Student: The target is an AsnC family transcriptional regulator from Pseudomonadota, possibly just one domain of it.

Target sequence: MHLTRYTDYSLRTLIYLGTRPEKLATIGEIATYHDISRNHLMKVVHQLGANGYIDTLRGKGGGIRLARPPKQIVVGDVVRSMEENMDIVACFQPDFNACVLAPACRLKTAMSEALQSFLATLDLYTLADLIGEQQKDMK

Starting minibinder: NVFQRIHARHFRETMRAIDEAFAEIFRRQREARERGLTVGERRAIHNRIAAGLQRTKARLEAQHQRRMRRAERAAAQ

Folding the sequences together gives this model.
């Protein structure tokens, strides 16, 4: 699924950076660590930067770092940001054409609920929750 | 026809209920994160609202079935 790939790479990049907060990371080291094509990762990094999740510093000694604290990075919001102009946006438009056949109406409502549930579940987690930063909610 | 209108009404009511429940979930999760609530506390909020949605969906389904039965009886007269 096209959606999962971009989301997967984005989240892996953020996790990598969050577990290494004191050092700038290069695209090359992240690509090698996750076995991801450099071209795909460059696109992911560009979008993460455009959405304010990372800072990119050019030049010798430069690299990539988180732009926000991990506790302020909500997993569901990352997915929304990476998929804003794709099929997932269409799925959150409940005003399909007027539905006159009961099975088709039921499918549309089920699909809408499933997709909203997917994002709501991801909204339970921040990047801090994923990387194990000190949250007092884990027992 | 009357059956089409009944189905369209049920669709609108069900979609509204779904959208309202998730809008509340998204809002409450933002507020809970700002207050520093734990993942467990945030999950409890999510689960409570989701359970409420399931009760609303059951009520709407029962109402829909009553409307369908009335329309079927009227068509048989």
């Amino acid at each position: 699924m096209h959606l999962t790939r971009y989301t997967d790479y984005s989240l892996r990049t953020l996790i990598y950076l969050g577990t290494r907060p004191e050092k700038l990371a290069t695209i090359g080291e992240i690509a090698t660590y996750h076995d991801i094509s450099r071209n795909h990762l460059m696109k992911v990094v560009h979008q993460l930067g455009a959405n304010g999740y990372i800072d990119t510093l050019r030049g010798k000694g430069g690299g990539i770092r988180l732009a926000r604290p991990p506790k302020q990075i909500v997993v569901g919001d990352v997915v929304r940001s990476m998929e804003e102009n794709m099929d997932i946006v269409a799925c959150f438009q409940p005003d399909f054409n007027a539905c006159v056949l009961a099975p088709a109406c039921r499918l549309k409502t089920a699909m809408s609920e499933a997709l909203q549930s997917f994002l709501a579940t991801l909204d339970l987690y921040t990047l801090a929750d994923l990387i194990g930063e000190q949250q007092k909610d884990m027992k | 026809n009357v059956f089409q209108r009944i189905h369209a009404r049920h669709f609108r009511e069900t979609m509204r209920a779904i959208d309202e429940a998730f809008a509340e979930i998204f809002r409450r999760q933002r507020e809970a994160r700002e207050r520093g609530l734990t993942v467990g506390e945030r999950r409890a909020i999510h689960n409570r609202i989701a359970a409420g949605l399931q009760r609303t969906k059951a009520r709407l389904e029962a109402q829909h079935q009553r409307r369908m039965r009335r329309a079927e009886r009227a068509a048989a007269q």

All the structures and outcomes here are computational predictions, and none has been measured experimentally.

What happens in the first round, with F to T at position 22 of the binder?

Tutor: The calculation strongly disfavors it. F22, in the binder's first helix, lies against Q116, S117 and A120 on a target helix. Threonine is probably too short to cover that patch, and the model cannot place the variant reliably. The starting design remains the current lead.

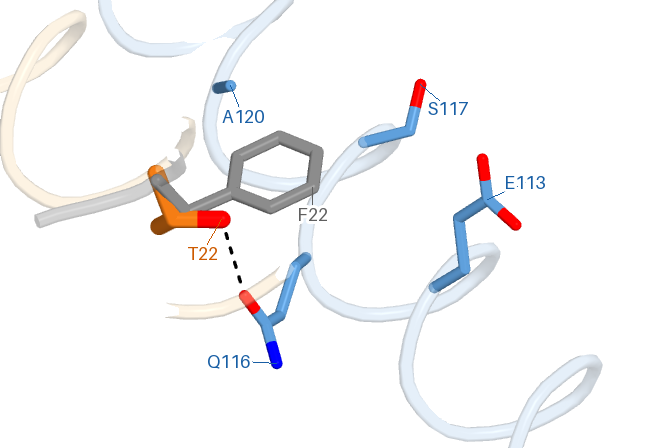
F to T at position 22 near target E113, Q116, S117 and A120, with the old side chain gray, the new one orange and target residues blue. In every panel, a dashed line is a polar contact in that particular model; the text goes by what most predictions agree on, which may be fewer bonds.

Student: What about R to M at position 33?

Tutor: It is predicted to bind more weakly, so R33 stays. This first-helix arginine touches target V74 and hydrogen-bonds to the backbone of D123. Methionine has a long, greasy chain but cannot donate that bond, which may explain the loss. Its own contacts are uncertain.

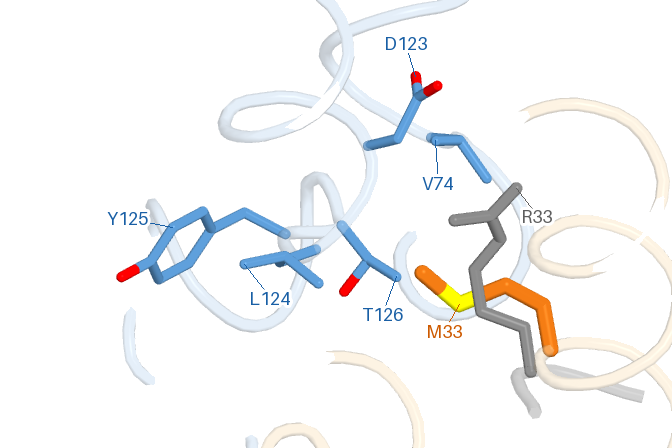
R to M at position 33, with target V74 and D123 to T126.

Student: And I to A at position 18?

Tutor: That is computed to be very unfavorable. I18, midway along the first helix, rests against target E113, whose side chain has a nonpolar stem below its charge. Alanine would presumably leave a gap there. No dependable binding arrangement emerges, and I18 is kept.

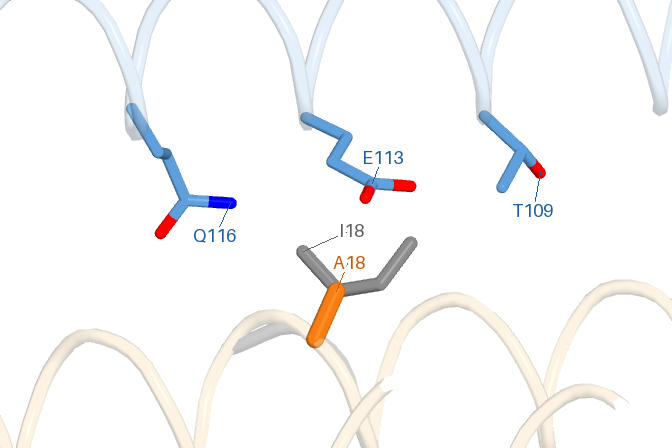
I to A at position 18, with target T109, E113 and Q116.

Student: Suppose we combine Q to K at position 4 with Q to E at position 29.

Tutor: The pair is predicted to bind far more weakly and is dropped. In the first helix, Q4 meets V100 in a target loop, while Q29 grazes D123 and L124. Both replacements add charge beside nonpolar residues, and E29 could also repel D123. With the variant's position unresolved, neither can be singled out.

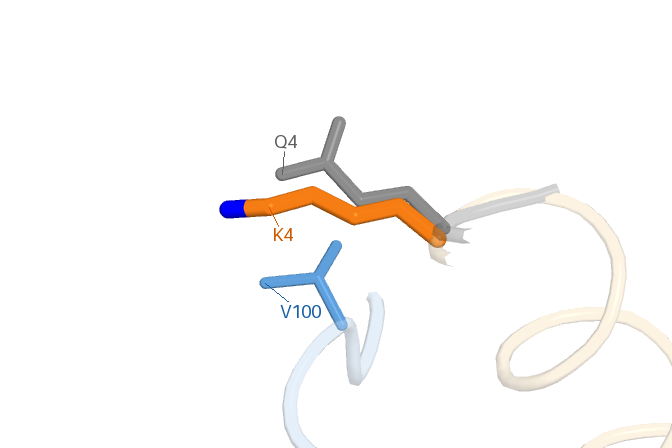
Q to K at position 4 beside target V100, with the variant overlaid on the earlier pose.

Student: How about I to W at position 18, with E to D at position 61?

Tutor: This is heavily disfavored by the calculation, and the current lead stands. Tryptophan may be too bulky where I18 meets target E113. E61, in the second helix, forms a salt bridge with target R106, and the shorter aspartate might not reach. Either could matter, since the model offers no trustworthy complex.

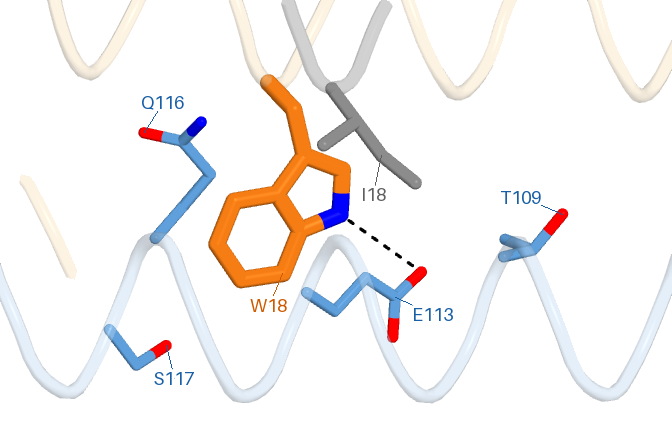
I to W at position 18, with target T109, E113, Q116 and S117.

Student: Next is F to M at position 22, plus L to A at position 53.

Tutor: Much weaker binding is predicted, so neither is kept. Methionine is hydrophobic but lacks the flat ring that F22 lays over target Q116, S117 and A120. L53, in the second helix, only brushes E113. The threonine result makes position 22 the likelier cause, though the new contacts are unknown and alanine may contribute.

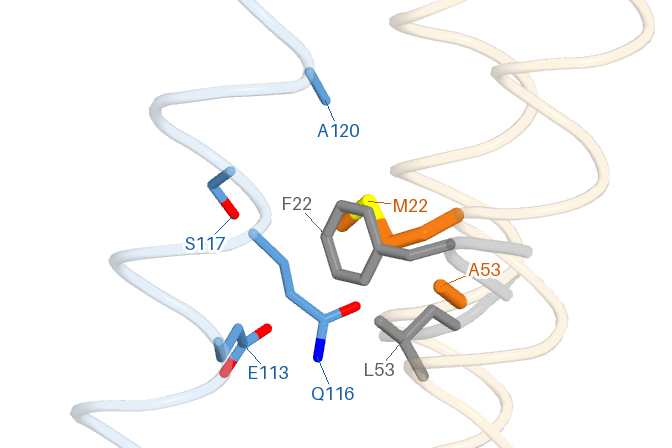
F to M at position 22 and L to A at position 53, with target E113, Q116, S117 and A120.

Student: What does Q to P at position 29 do?

Tutor: It is computed to be highly unfavorable and is discarded. Q29 has only a faint contact with target D123 and L124, so there is little to lose directly. But proline lacks the backbone NH a helix needs and may distort the first helix. The variant finds no convincing placement.

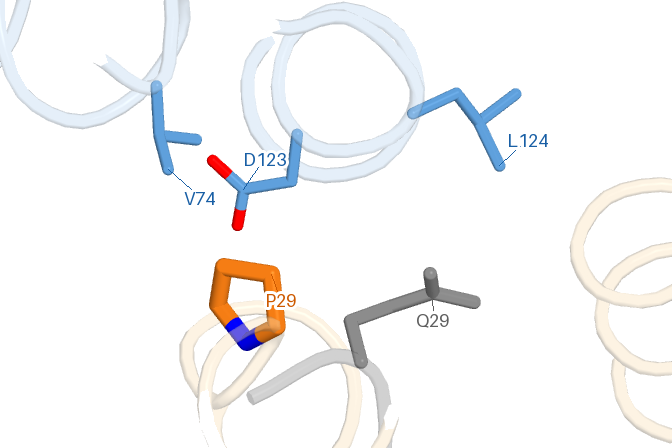
Q to P at position 29, overlaid on the earlier pose, with target V74, D123 and L124.

Student: And R to Q at position 33, together with T to E at position 38?

Tutor: The calculation disfavors them by a wide margin, leaving the current lead unchanged. Glutamine can donate hydrogen bonds but may be too short to match R33's reach to target V74 and the D123 backbone. T38, in the loop between the binder's helices, has no consistent target contact. The variant's pose is uncertain, as is each replacement's share.

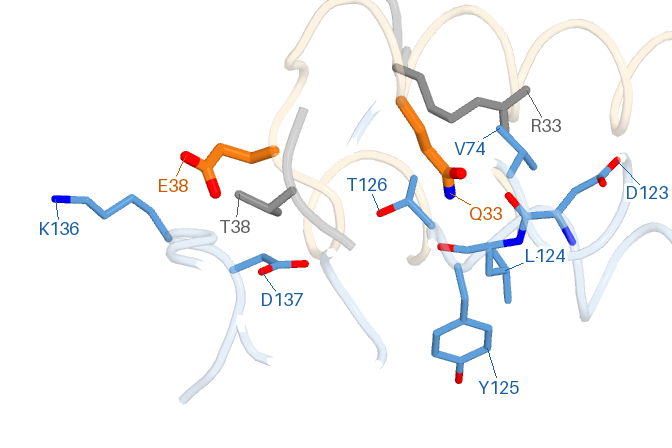
R to Q at position 33 and T to E at position 38, overlaid on the earlier pose, with target V74, D123 to T126, K136 and D137.

Student: Now take Q to L at position 29 and H to Y at position 64.

Tutor: This variant is predicted to bind more tightly and becomes the current lead. L29 settles against target D123 and L124, which glutamine only skimmed, and a nonpolar side chain plausibly suits L124. Y64, in the second helix, stays at the fringe of target R106, as histidine did. Elsewhere, binder H7 gains contact with C105, and binder V39 with Y125. Leucine offers the clearer explanation, but its effect is not isolated.

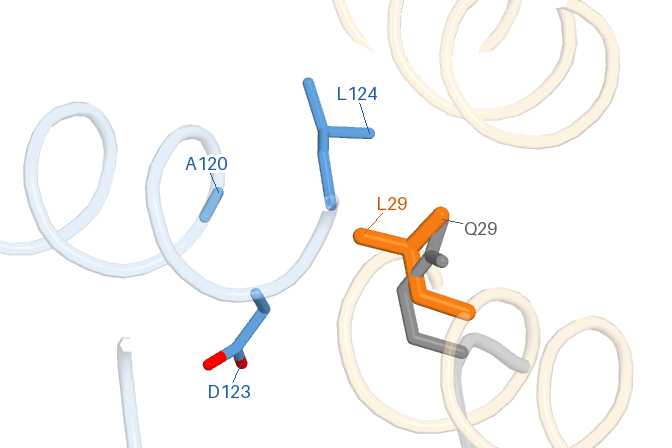
Q to L at position 29, with target A120, D123 and L124.

Student: What follows from H to E at position 7 and D to N at position 19?

Tutor: The pair is favored by the calculation, and both join the current lead. In the first helix, E7 keeps histidine's contact with target A102 but loses C105. N19 hydrogen-bonds to target Q116 just as aspartate did, so that bond needs no charge. These contacts do not explain the gain.

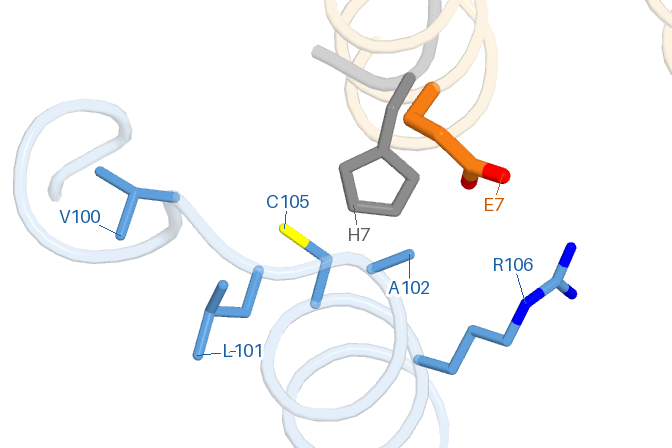
H to E at position 7, with target V100, L101, A102, C105 and R106.

Student: How does I to R at position 18 fare alongside R to K at position 42?

Tutor: It is predicted to bind much more weakly, and both are rejected. Arginine might seem a partner for target E113, but it gives up isoleucine's compact nonpolar shape. R42, in the second helix, hydrogen-bonds to the target's L124 backbone and forms a salt bridge with D129. Lysine keeps the charge but may struggle to do both. No reliable structure tells these explanations apart.

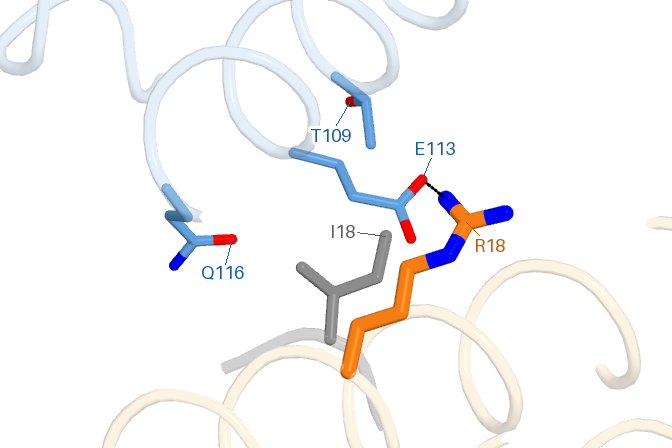
I to R at position 18, with target T109, E113 and Q116.

Student: Consider F to Q at position 26 with R to Y at position 42.

Tutor: That combination is computed to be strongly unfavorable, so the current lead holds. F26, in the first helix, lies against target L119 and A120, and glutamine offers less nonpolar surface. Tyrosine cannot reproduce R42's salt bridge to target D129. The model is unsure where this variant sits, and the cost cannot be divided.

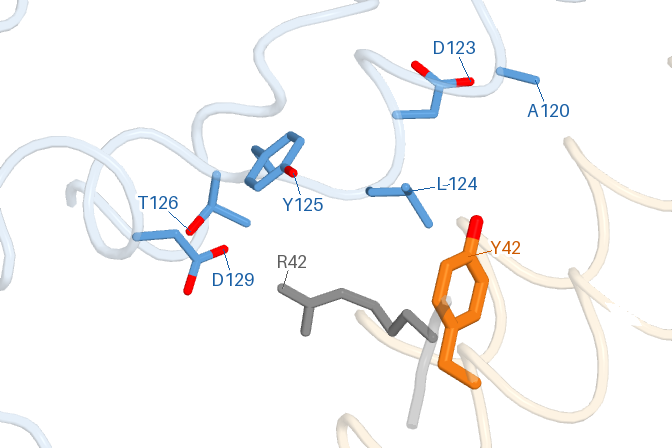
R to Y at position 42, overlaid on the earlier pose, with target A120, D123 to T126 and D129.

Student: What about F to R at position 26 alone?

Tutor: Tighter binding is predicted, making this the current lead. The ring's contacts with target L119 and A120 give way to a salt bridge between R26 and target D77. R26 also lies against target R80, bringing like charges close. Arginines can stack, and the attraction to D77 apparently outweighs any repulsion. So this position does not require a hydrophobic residue.

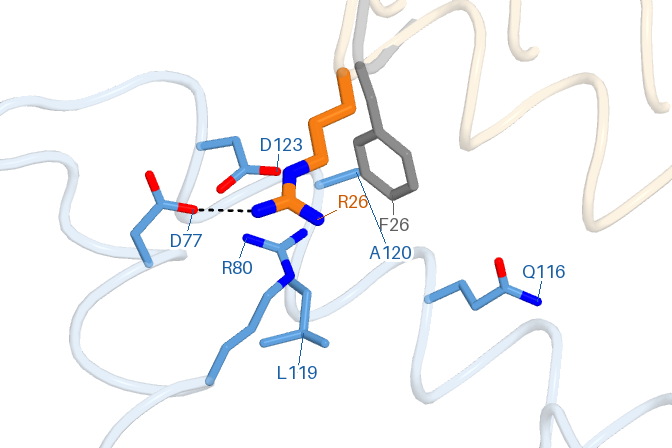
F to R at position 26, with target D77, R80, Q116, L119, A120 and D123.

Student: And A to P at position 8, with K to P at position 57?

Tutor: They are sharply disfavored by the calculation and are not carried forward. A8 lightly touches target C99, while K57 lies along target E113 and forms a salt bridge with it. Neither proline holds a stable contact, and binder Q54 loses its hydrogen bond to E113 too. A proline in each helix probably disturbs the scaffold as well.

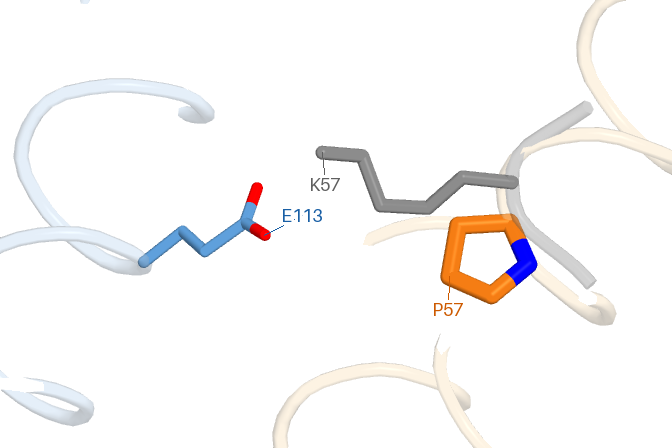
K to P at position 57, with target E113.

Student: What happens with F to R at position 22 and V to I at position 39?

Tutor: The variant is predicted to bind far more weakly and is set aside. Arginine puts a flexible, charged chain where F22 covers the uncharged target residues Q116, S117 and A120. V39, early in the second helix, contacts target Y125 and D129, and isoleucine enlarges it only a little. Earlier rounds point toward position 22, but no secure pose confirms that.

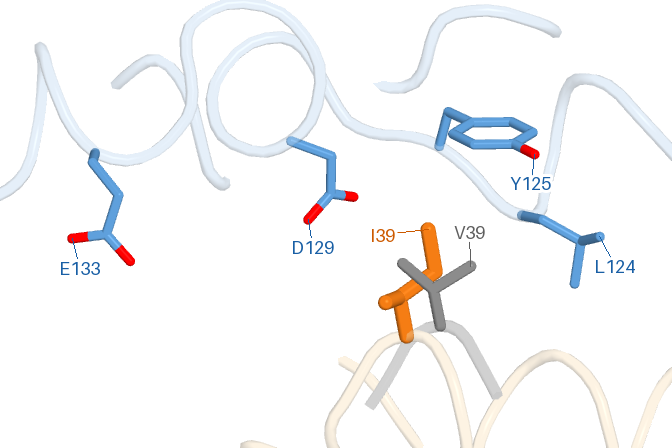
V to I at position 39, with target L124, Y125, D129 and E133.

Student: Then E to W at position 7, with F to Y at position 22?

Tutor: Predicted binding is about the same, so the current lead is retained. Y22 preserves the contacts with target Q116, S117 and A120, consistent with a preference for an aromatic ring. W7 shifts from glutamate's target neighbors, V100 and A102, to C105 and R106, while binder M15 loses S112. Gains and losses could be cancelling.

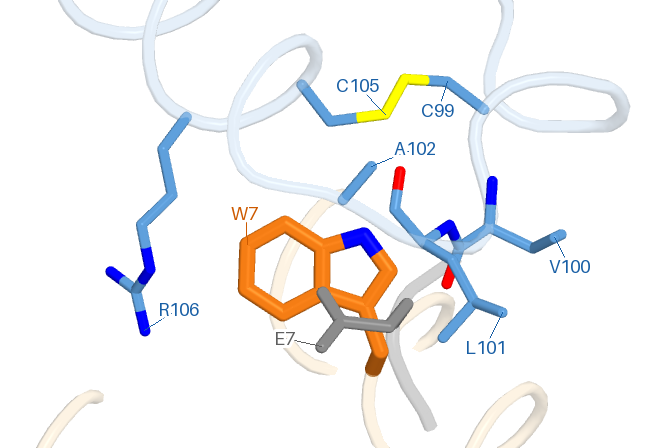
E to W at position 7, with target C99 to A102, C105 and R106.

Student: What about R to T at position 43?

Tutor: The calculation is essentially indifferent, and R43 stays. This second-helix arginine rests on target L124 and hydrogen-bonds to Y125. The shorter threonine loses the bond and scarcely reaches L124, which suggests those contacts contribute little.

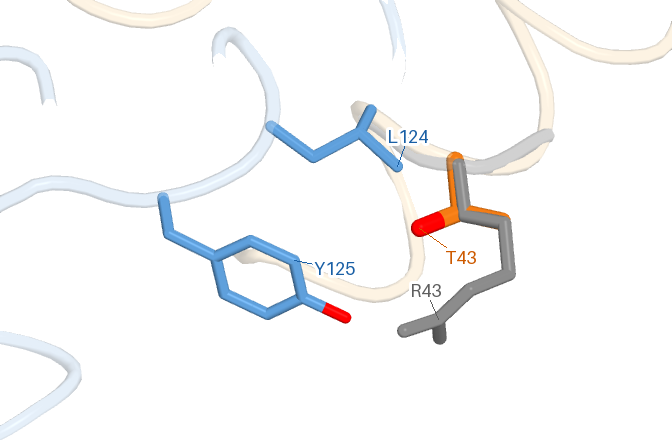
R to T at position 43, with target L124 and Y125.

Student: And L to K at position 53?

Tutor: It is computed to be roughly neutral and is not adopted. K53 turns leucine's glancing contact with target E113 into a salt bridge, but binder Q54 loses its hydrogen bond to that residue. With binder K57 already paired to E113, lysine may simply exchange one partner for another.

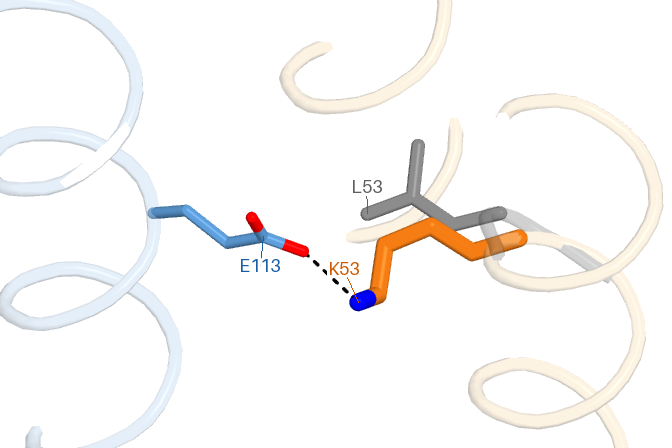
L to K at position 53, with target E113.

Student: How about V to F at position 39, with R to H at position 43?

Tutor: Little changes in predicted binding, and the current lead stays. F39 keeps target Y125 and trades D129 for L124. H43 still touches L124 but loses the hydrogen bond to Y125. This edge of the interface seems to accept different shapes.

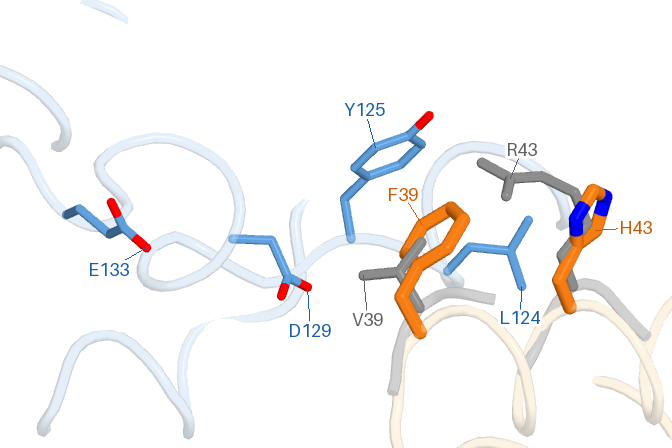
V to F at position 39 and R to H at position 43, with target L124, Y125, D129 and E133.

Student: Which design is best overall?

Tutor: The one carrying H to E at position 7, D to N at position 19, F to R at position 26, Q to L at position 29 and H to Y at position 64. It is predicted to bind much more tightly than the start, with a confidently modelled interface.

Its sequence is: NVFQRIEARHFRETMRAINEAFAEIRRRLREARERGLTVGERRAIHNRIAAGLQRTKARLEAQYQRRMRRAERAAAQ

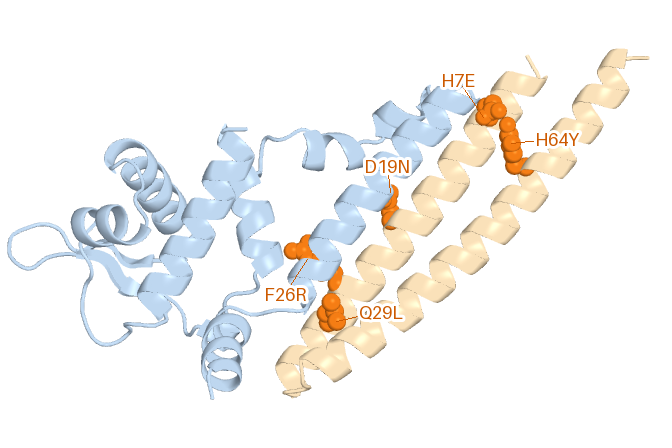
The whole final complex, with the target pale blue, the binder pale orange and side chains that differ from the start as orange spheres.

Student: So what does this target want from a binder?

Tutor: The predictions favor a first helix laid along the target's T109 to L124 stretch, with isoleucine at binder position 18 against E113 and an aromatic ring at 22 over Q116, S117 and A120. Binder F11, T14 and M15 extend that surface, though they are never varied. Arginine is favored at 26, pairing with target D77, and at 33, reaching the D123 backbone. Leucine at 29 appears to suit target L124, and asparagine at 19 keeps the bond to Q116, but each is favored only as part of a pair.

On the second helix, the favored design keeps R42 for target D129 and the L124 backbone, Q54 and K57 for E113, and E61 for R106, although their individual contributions are not isolated. Binder positions 7, 39, 43 and 53 look more tolerant of change. The predictions argue against prolines in the helices, shrinking I18, removing the ring at 22 or giving up R33, and they show no benefit from another positive charge aimed at target E113.